# Shaping a minibinder against FtsY

A lone arginine stands among the glutamates of this helical site, which also offers nonpolar proline, valine, isoleucine, methionine and leucine side chains. The target is FtsY, the signal recognition particle receptor, from Atribacterota.

Target sequence: MEEKKGIFHKWFKGVEKIKEGVKQQFTRLWSADSLQEEDWEALEEMLVQADLGPILAMELVEEFQELKKQKTENGNWQDWLYGKLASILDGNDSSLFSSAQAGAMKAILLAGINGVGKTTLAGKLARYYSLLGEEVALVAADTFRAAAVDQLEIWAERAGCFFFKGSPGADPGSIIFDGIEAARKKNRGFVIIDTAGRSHVNKNLLAELEKMGRIVQKNFSPENIENLLVIDAMAGQNAFLQAESIGKAIPLNGVILSKWDSQAKGGIVFRIKKELELSIKYLGVGEKIEDLQPFDPDQFVKAIVYDEEVP

Starting minibinder, 70 residues: MEESERRLYEYLMELIEEGKSDEEVLEILSEKGLYDAFYFYRRIKGKNMTLEEFPEFLKKFGFEEYAKRL

Co-folded model of the target and the binder:
Amino acid sequence: MEEKKGIFHKWFKGVEKIKEGVKQQFTRLWSADSLQEEDWEALEEMLVQADLGPILAMELVEEFQELKKQKTENGNWQDWLYGKLASILDGNDSSLFSSAQAGAMKAILLAGINGVGKTTLAGKLARYYSLLGEEVALVAADTFRAAAVDQLEIWAERAGCFFFKGSPGADPGSIIFDGIEAARKKNRGFVIIDTAGRSHVNKNLLAELEKMGRIVQKNFSPENIENLLVIDAMAGQNAFLQAESIGKAIPLNGVILSKWDSQAKGGIVFRIKKELELSIKYLGVGEKIEDLQPFDPDQFVKAIVYDEEVP
Amino acid sequence: MEESERRLYEYLMELIEEGKSDEEVLEILSEKGLYDAFYFYRRIKGKNMTLEEFPEFLKKFGFEEYAKRL
């Protein structure tokens, strides 16, 4: 059916560039009898431009060179590359609250810069967990953007969940503390906190995020907290820098990549997991809740490495 | 040219001129938290890239902010 293809088309669009580059470069280099340094540099350049990061790119080129030198009639580059990339994603936990205790209060703290879709994601999560039977509270801790508070309130109405906001310009930490207390009084044990968007290079704004993280940490056991970074899949190496800097301010549990489309630089998934040891939780491909797909490491790697349709 | 980009280029040129092995350079850069700079080191060394060309090279790969780490 064409509708089923549409669902998978959206998900696979974000790997198209890296898939094309992998197929072109690895096939060419594998079958060639004589290669110059420029050929290996072209492979490395493609990997860097796909946002795998320079270190993984160099490692892949070096290992591939060695694989080709030891080439047997039974070896192929695709199985090796699948194994290498899959191993980078070993231990990725796409689930939220994997170790949480039944009946405990839970918190999601969303961090990210303006324009990445953080408020929409907060609303989608509120609706999703409400449909699963959770008693949800949405806390609007963006004190600079009245439109963000208004938007989140609309989501809370649609989800039928409790909504908490403070006065414009109020201290975000105080709003979070009061919101948690209000949720507790209303028996809303699933708290989702939308924060103001901040540049990761502004020290004052990182200190504010650190304070918000400490407030959540004082009110919830660590296993009941999901500190999630929402970043634009189009941000390239800046996505890595955001995750690294924000991870120093709060202990991140994972990353959500928003705006996942054919312009995405899909290699960033490997770099974040390898260099920061942060799990990828979701890939956001659209505006609907069903477009928020849990990250599937195996299918992601297969889509890059193998050109056959996944069954 | 940003001053940070010039400092990064000149630092990498010093490492090239010292004649250290690529493994030694990678270790030095890793200890400073400058892993990505090894890629730039290899390109400057291998292509004789000039100081004037370096900013566009960083921009091509999205590394403009990286130079500020030095």

Every structure and binding effect described here is computed, and none is measured. Each mutant is built from and compared with the working design, the best so far.

## 1. Y35S

Binder Y35, on helix 3, rests against target I55. With serine there, the modelled interface improves greatly, and the swap is kept. S35 still meets I55, while binder R42 leaves target M58. The contacts do not explain the gain; perhaps the ring is too bulky here.

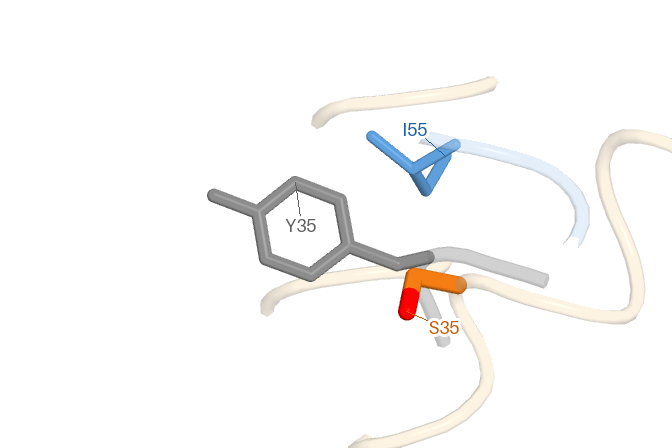
Y35S beside target I55, with the old side chain gray, the new one orange and target residues blue. These views use one predicted model apiece and draw its polar contacts as dashes; the discussion ignores those that don't recur across predictions.

## 2. Y39V

Valine replaces binder Y39, which lies across target E44, V48 and P54. The modelled interface deteriorates sharply. No reliable pose emerges, but a short, branched side chain probably cannot span this patch.

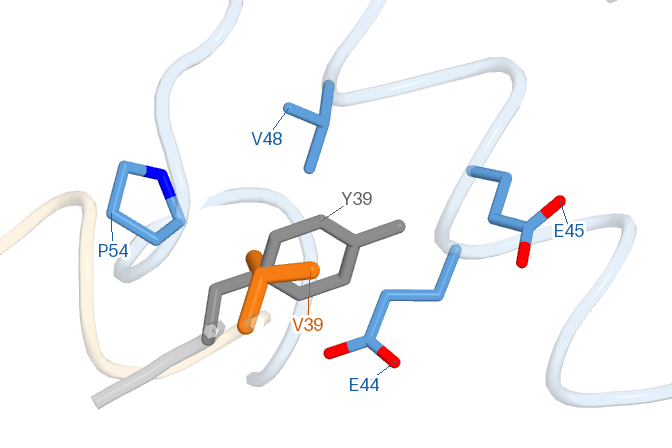
Y39V with target E44, E45, V48 and P54.

## 3. G62N

Binder G62, a loop residue grazing target Q237, becomes asparagine. The modelled interface deteriorates. N62 only brushes target D51, Q237, N238 and K265, and the loop may need glycine's backbone freedom.

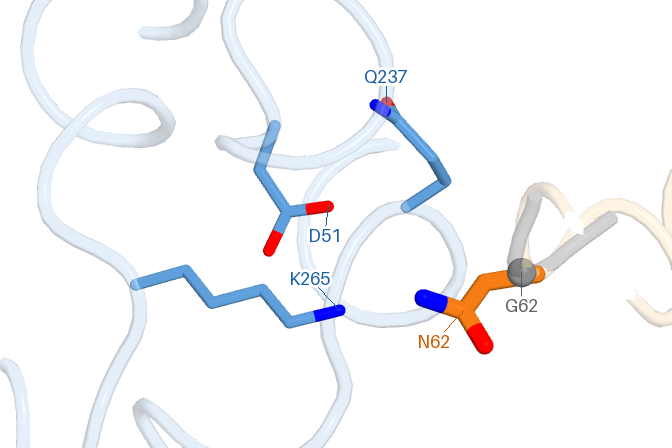
G62N near target D51, Q237 and K265.

## 4. K60L

On helix 4, binder K60 forms a salt bridge with target E45. When leucine takes over, the modelled interface deteriorates. L60 hardly reaches target Q49, and losing the charge pair is the likely cost.

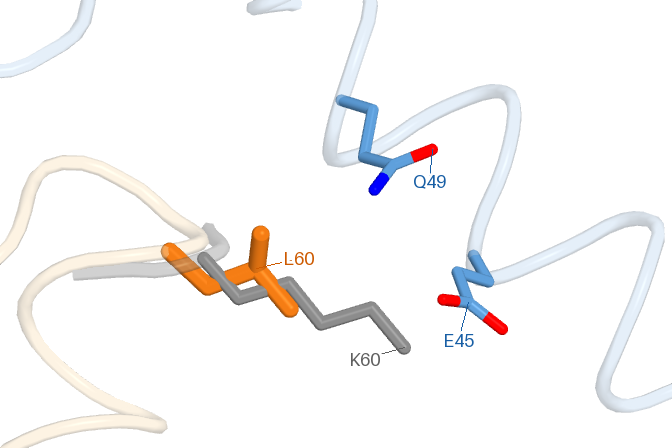
K60L with target E45 and Q49.

## 5. D36F

Phenylalanine replaces binder D36, which sits on helix 3 against target P54 and pairs with target R271. The deterioration in the modelled interface is large. F36 merely skims both partners, and contacts shift elsewhere: binder K47, for example, loses its bridge to target E41 as binder N48 gains a hydrogen bond there. The aspartate may hold the helix in register.

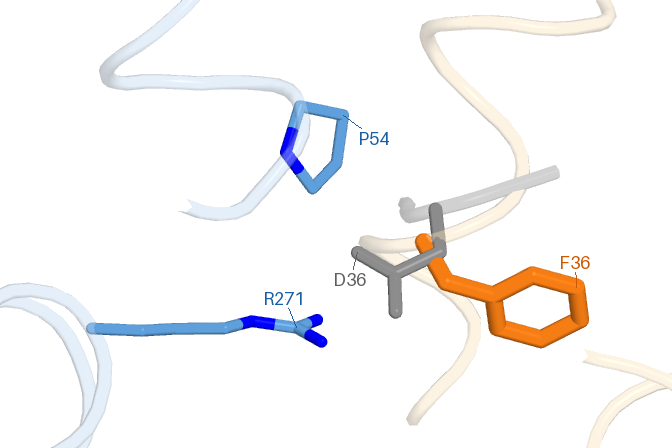
D36F beside target P54 and R271.

## 6. D36K and F38Y

This mutant reverses the charge facing target R271 and adds a hydroxyl to binder F38, which touches target M58. The modelled interface deteriorates severely, leaving no trustworthy pose. Repulsion between K36 and R271 is plausible, though the two swaps cannot be separated.

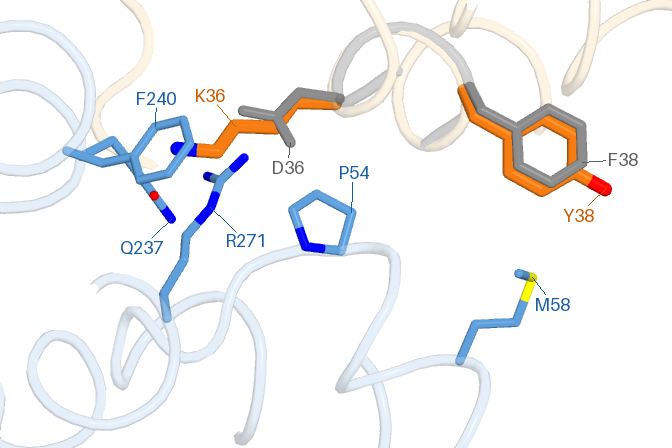
D36K and F38Y laid onto the earlier design's pose, with target P54, M58 and R271.

## 7. F61R

Binder F61, on helix 4, leans on target E45 and Q49. With arginine in its place, the modelled interface deteriorates. R61 bridges to E45, but binder K60 loses its own bridge there and binder S35 leaves target I55. The ring seems to be sacrificed for no net gain in charge pairing.

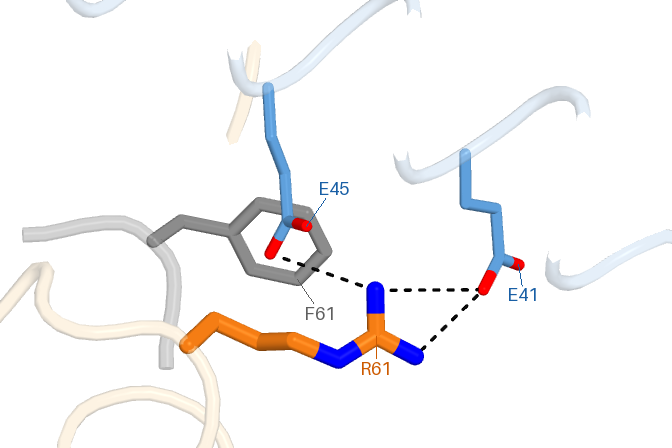
F61R with target E41 and E45, the old binder laid onto the new pose.

## 8. F61H

Histidine now replaces the same ring beside target E45 and Q49. The modelled interface holds about level, and F61 stays. H61 hydrogen-bonds to E45 and contacts target V48, suggesting that a similarly sized ring can serve even when polar.

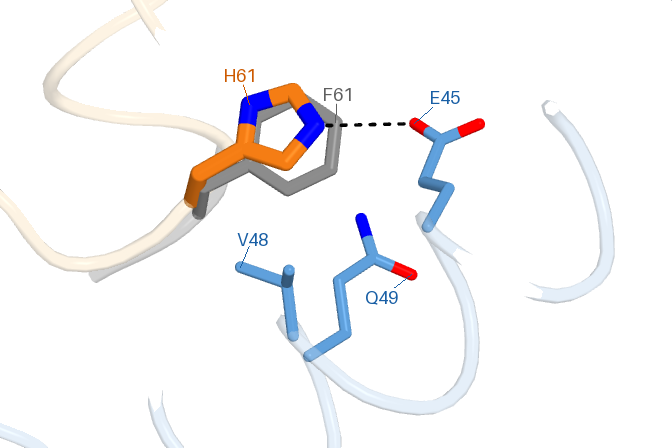
F61H with target E45, V48 and Q49.

## 9. S35Y and E65D

Binder S35, against target I55, returns to tyrosine, while binder E65, on helix 5 against target N238, shortens to aspartate. The modelled interface deteriorates greatly. Y35 only grazes target I55, E244 and E275, and D65 has no lasting contact. The first mutant points to tyrosine as a cause, although E65D may contribute.

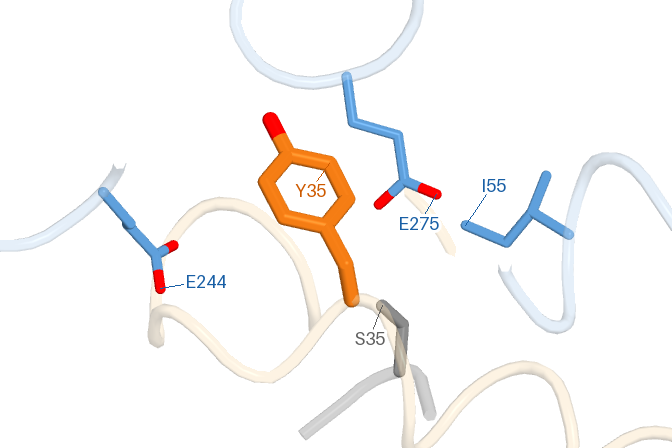
S35Y near target I55, E244 and E275.

## 10. D36I

Isoleucine takes the place of binder D36, the partner of target P54 and R271. The modelled interface deteriorates steeply, and the binder cannot be placed with confidence. As with phenylalanine, a nonpolar group appears unable to stand in for the carboxylate.

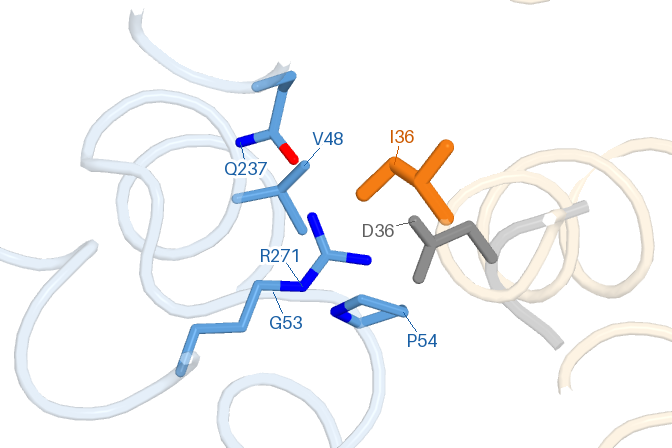
D36I with target V48, G53, P54, Q237 and R271.

## 11. F61W and F63H

Two binder rings change: F61, against target E45 and Q49, and loop residue F63, against target V48, P54 and Q237. A large deterioration of the modelled interface follows, with no dependable pose. Extra bulk at 61, added polarity at 63, or both could be responsible.

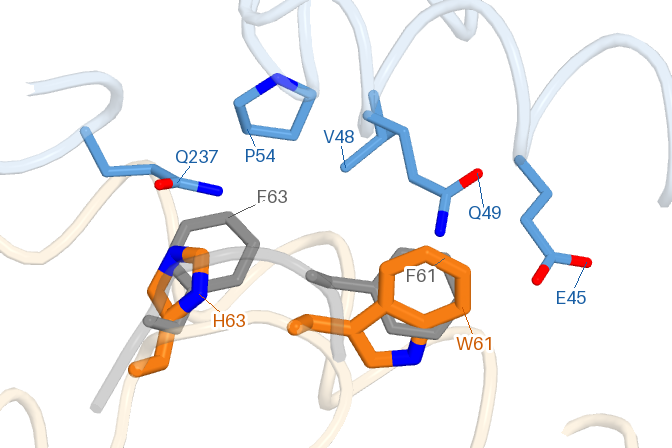
F61W and F63H with target E45, V48, Q49, P54 and Q237.

## 12. F63V

Here binder F63 alone changes, offering valine to target V48, P54 and Q237. The modelled interface deteriorates sharply. V63 keeps only a faint touch on Q237, and binder Y39 slips off P54 and meets target E45. The ring probably both covers the nonpolar patch and steadies its neighbours.

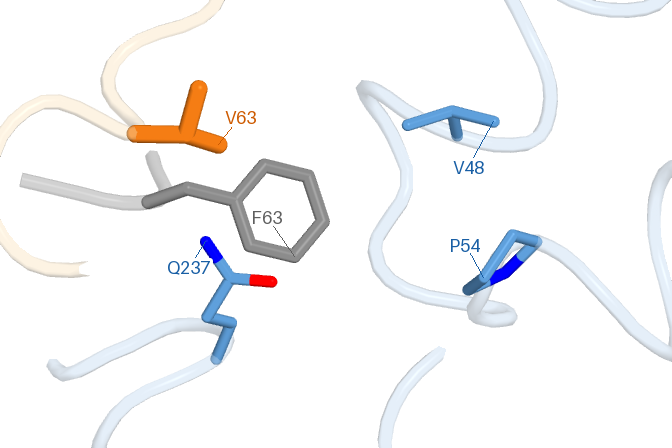
F63V beside target V48, P54 and Q237.

## 13. F38I and R43K

On helix 3, binder F38 contacts target M58, and binder R43 bridges to target E44 in the working design. With isoleucine and lysine, the modelled interface improves, and both swaps carry forward. I38 retains M58, which binder R42 now joins, while K43 only brushes target E41 and binder S35 leaves target I55. A closer fit around the methionine may outweigh the lost bridge, but neither swap can be credited alone.

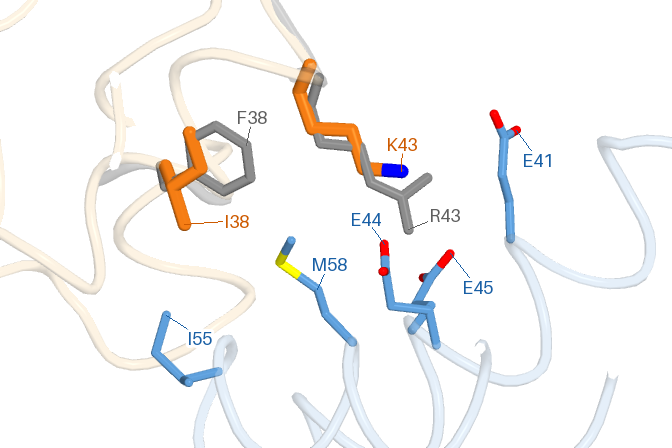
F38I and R43K with target E41, E44, E45, I55 and M58.

## 14. R42K and R69V

Binder R42, which pairs with target E44 and touches M58, becomes lysine. Binder R69 on helix 5, which pairs with target E244 and touches L241, becomes valine. The modelled interface deteriorates. Both positions keep their nonpolar partners, and V69 adds target V201, but both salt bridges vanish. Losing one or both likely matters, despite a new bridge from binder K43 to target E45.

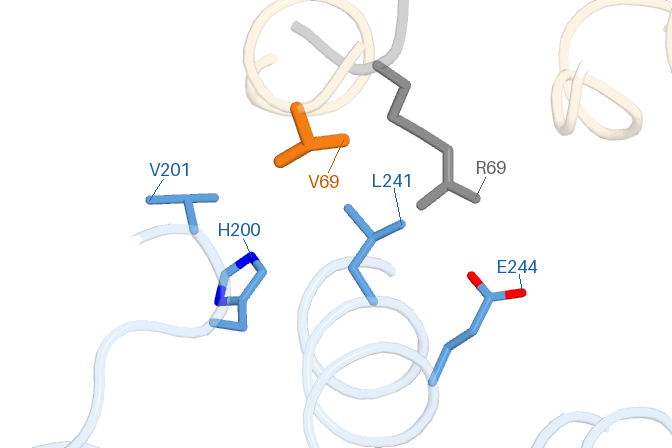
R69V with target H200, V201, L241 and E244.

## 15. Y39W

Tryptophan replaces binder Y39 over target E44, V48 and P54. The modelled interface improves, making this the working design. W39 keeps those partners, adds target E45 and M58, and hydrogen-bonds to E44. Binder K43 takes over from K60 in bridging to E45, and binder I38 leaves M58. Together with the valine result, this suggests that the patch rewards a broad ring.

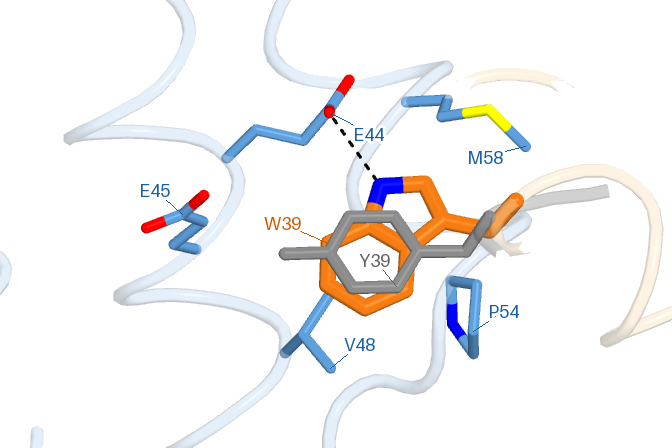
Y39W with target E44, E45, V48, P54 and M58.

## 16. F61G

Glycine removes the side chain of binder F61, now lying against target E45, V48 and Q49. The modelled interface deteriorates. G61 scarcely reaches target V48 and Q237, so lost packing, and perhaps a looser helix, may be to blame.

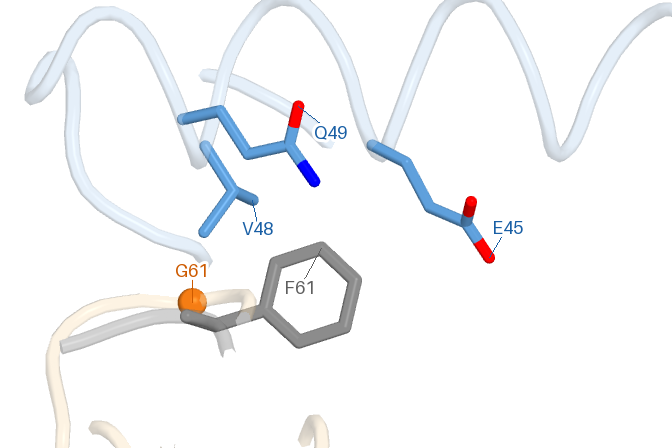
F61G beside target E45, V48 and Q49.

## 17. E65L

Binder E65, now only grazing target N238, becomes leucine. The modelled interface is essentially unchanged, so E65 remains. L65 settles against N238, a contact that apparently adds little.

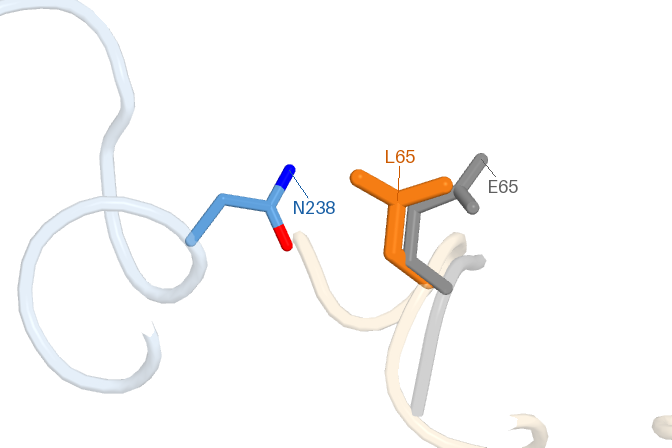
E65L beside target N238.

## What FtsY asks of a binder

The best design overall is mutant 15, carrying Y35S, F38I, Y39W and R43K. Its modelled interface is confidently predicted and greatly improved over the start.

Final sequence: MEESERRLYEYLMELIEEGKSDEEVLEILSEKGLSDAIWFYRKIKGKNMTLEEFPEFLKKFGFEEYAKRL

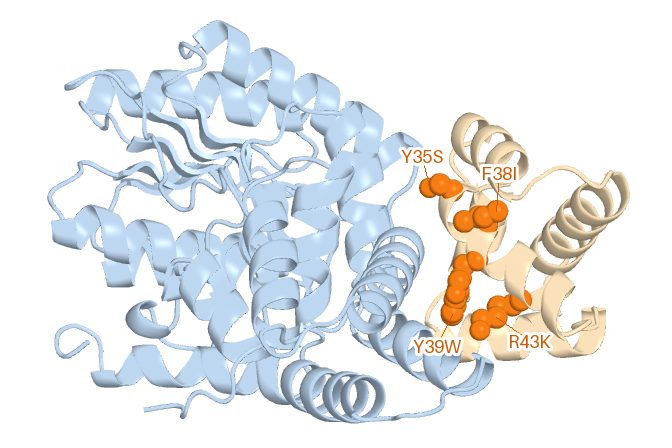
The whole final complex, with the target pale blue, the binder pale orange and side chains that differ from the start as orange spheres.

The predictions favor aspartate at binder position 36, facing target R271, and aromatic cover over target V48 and P54. That cover comes from tryptophan at binder position 39, phenylalanine at 63 and a medium-sized ring at 61, either phenylalanine or histidine. They also favor serine at 35, glycine at 62, and the pairing of I38 with K43.

Around this core, positive binder side chains meet target glutamates: K43 with E45, K47 with E41, and R69 with E244. Keeping K60, and R42 together with R69, is also favored, though an extra arginine at 61 is not.

The predictions weigh most heavily against nonpolar replacements for binder D36, shrinking the rings at 39 or 63 to valine, and a bulky tyrosine at 35.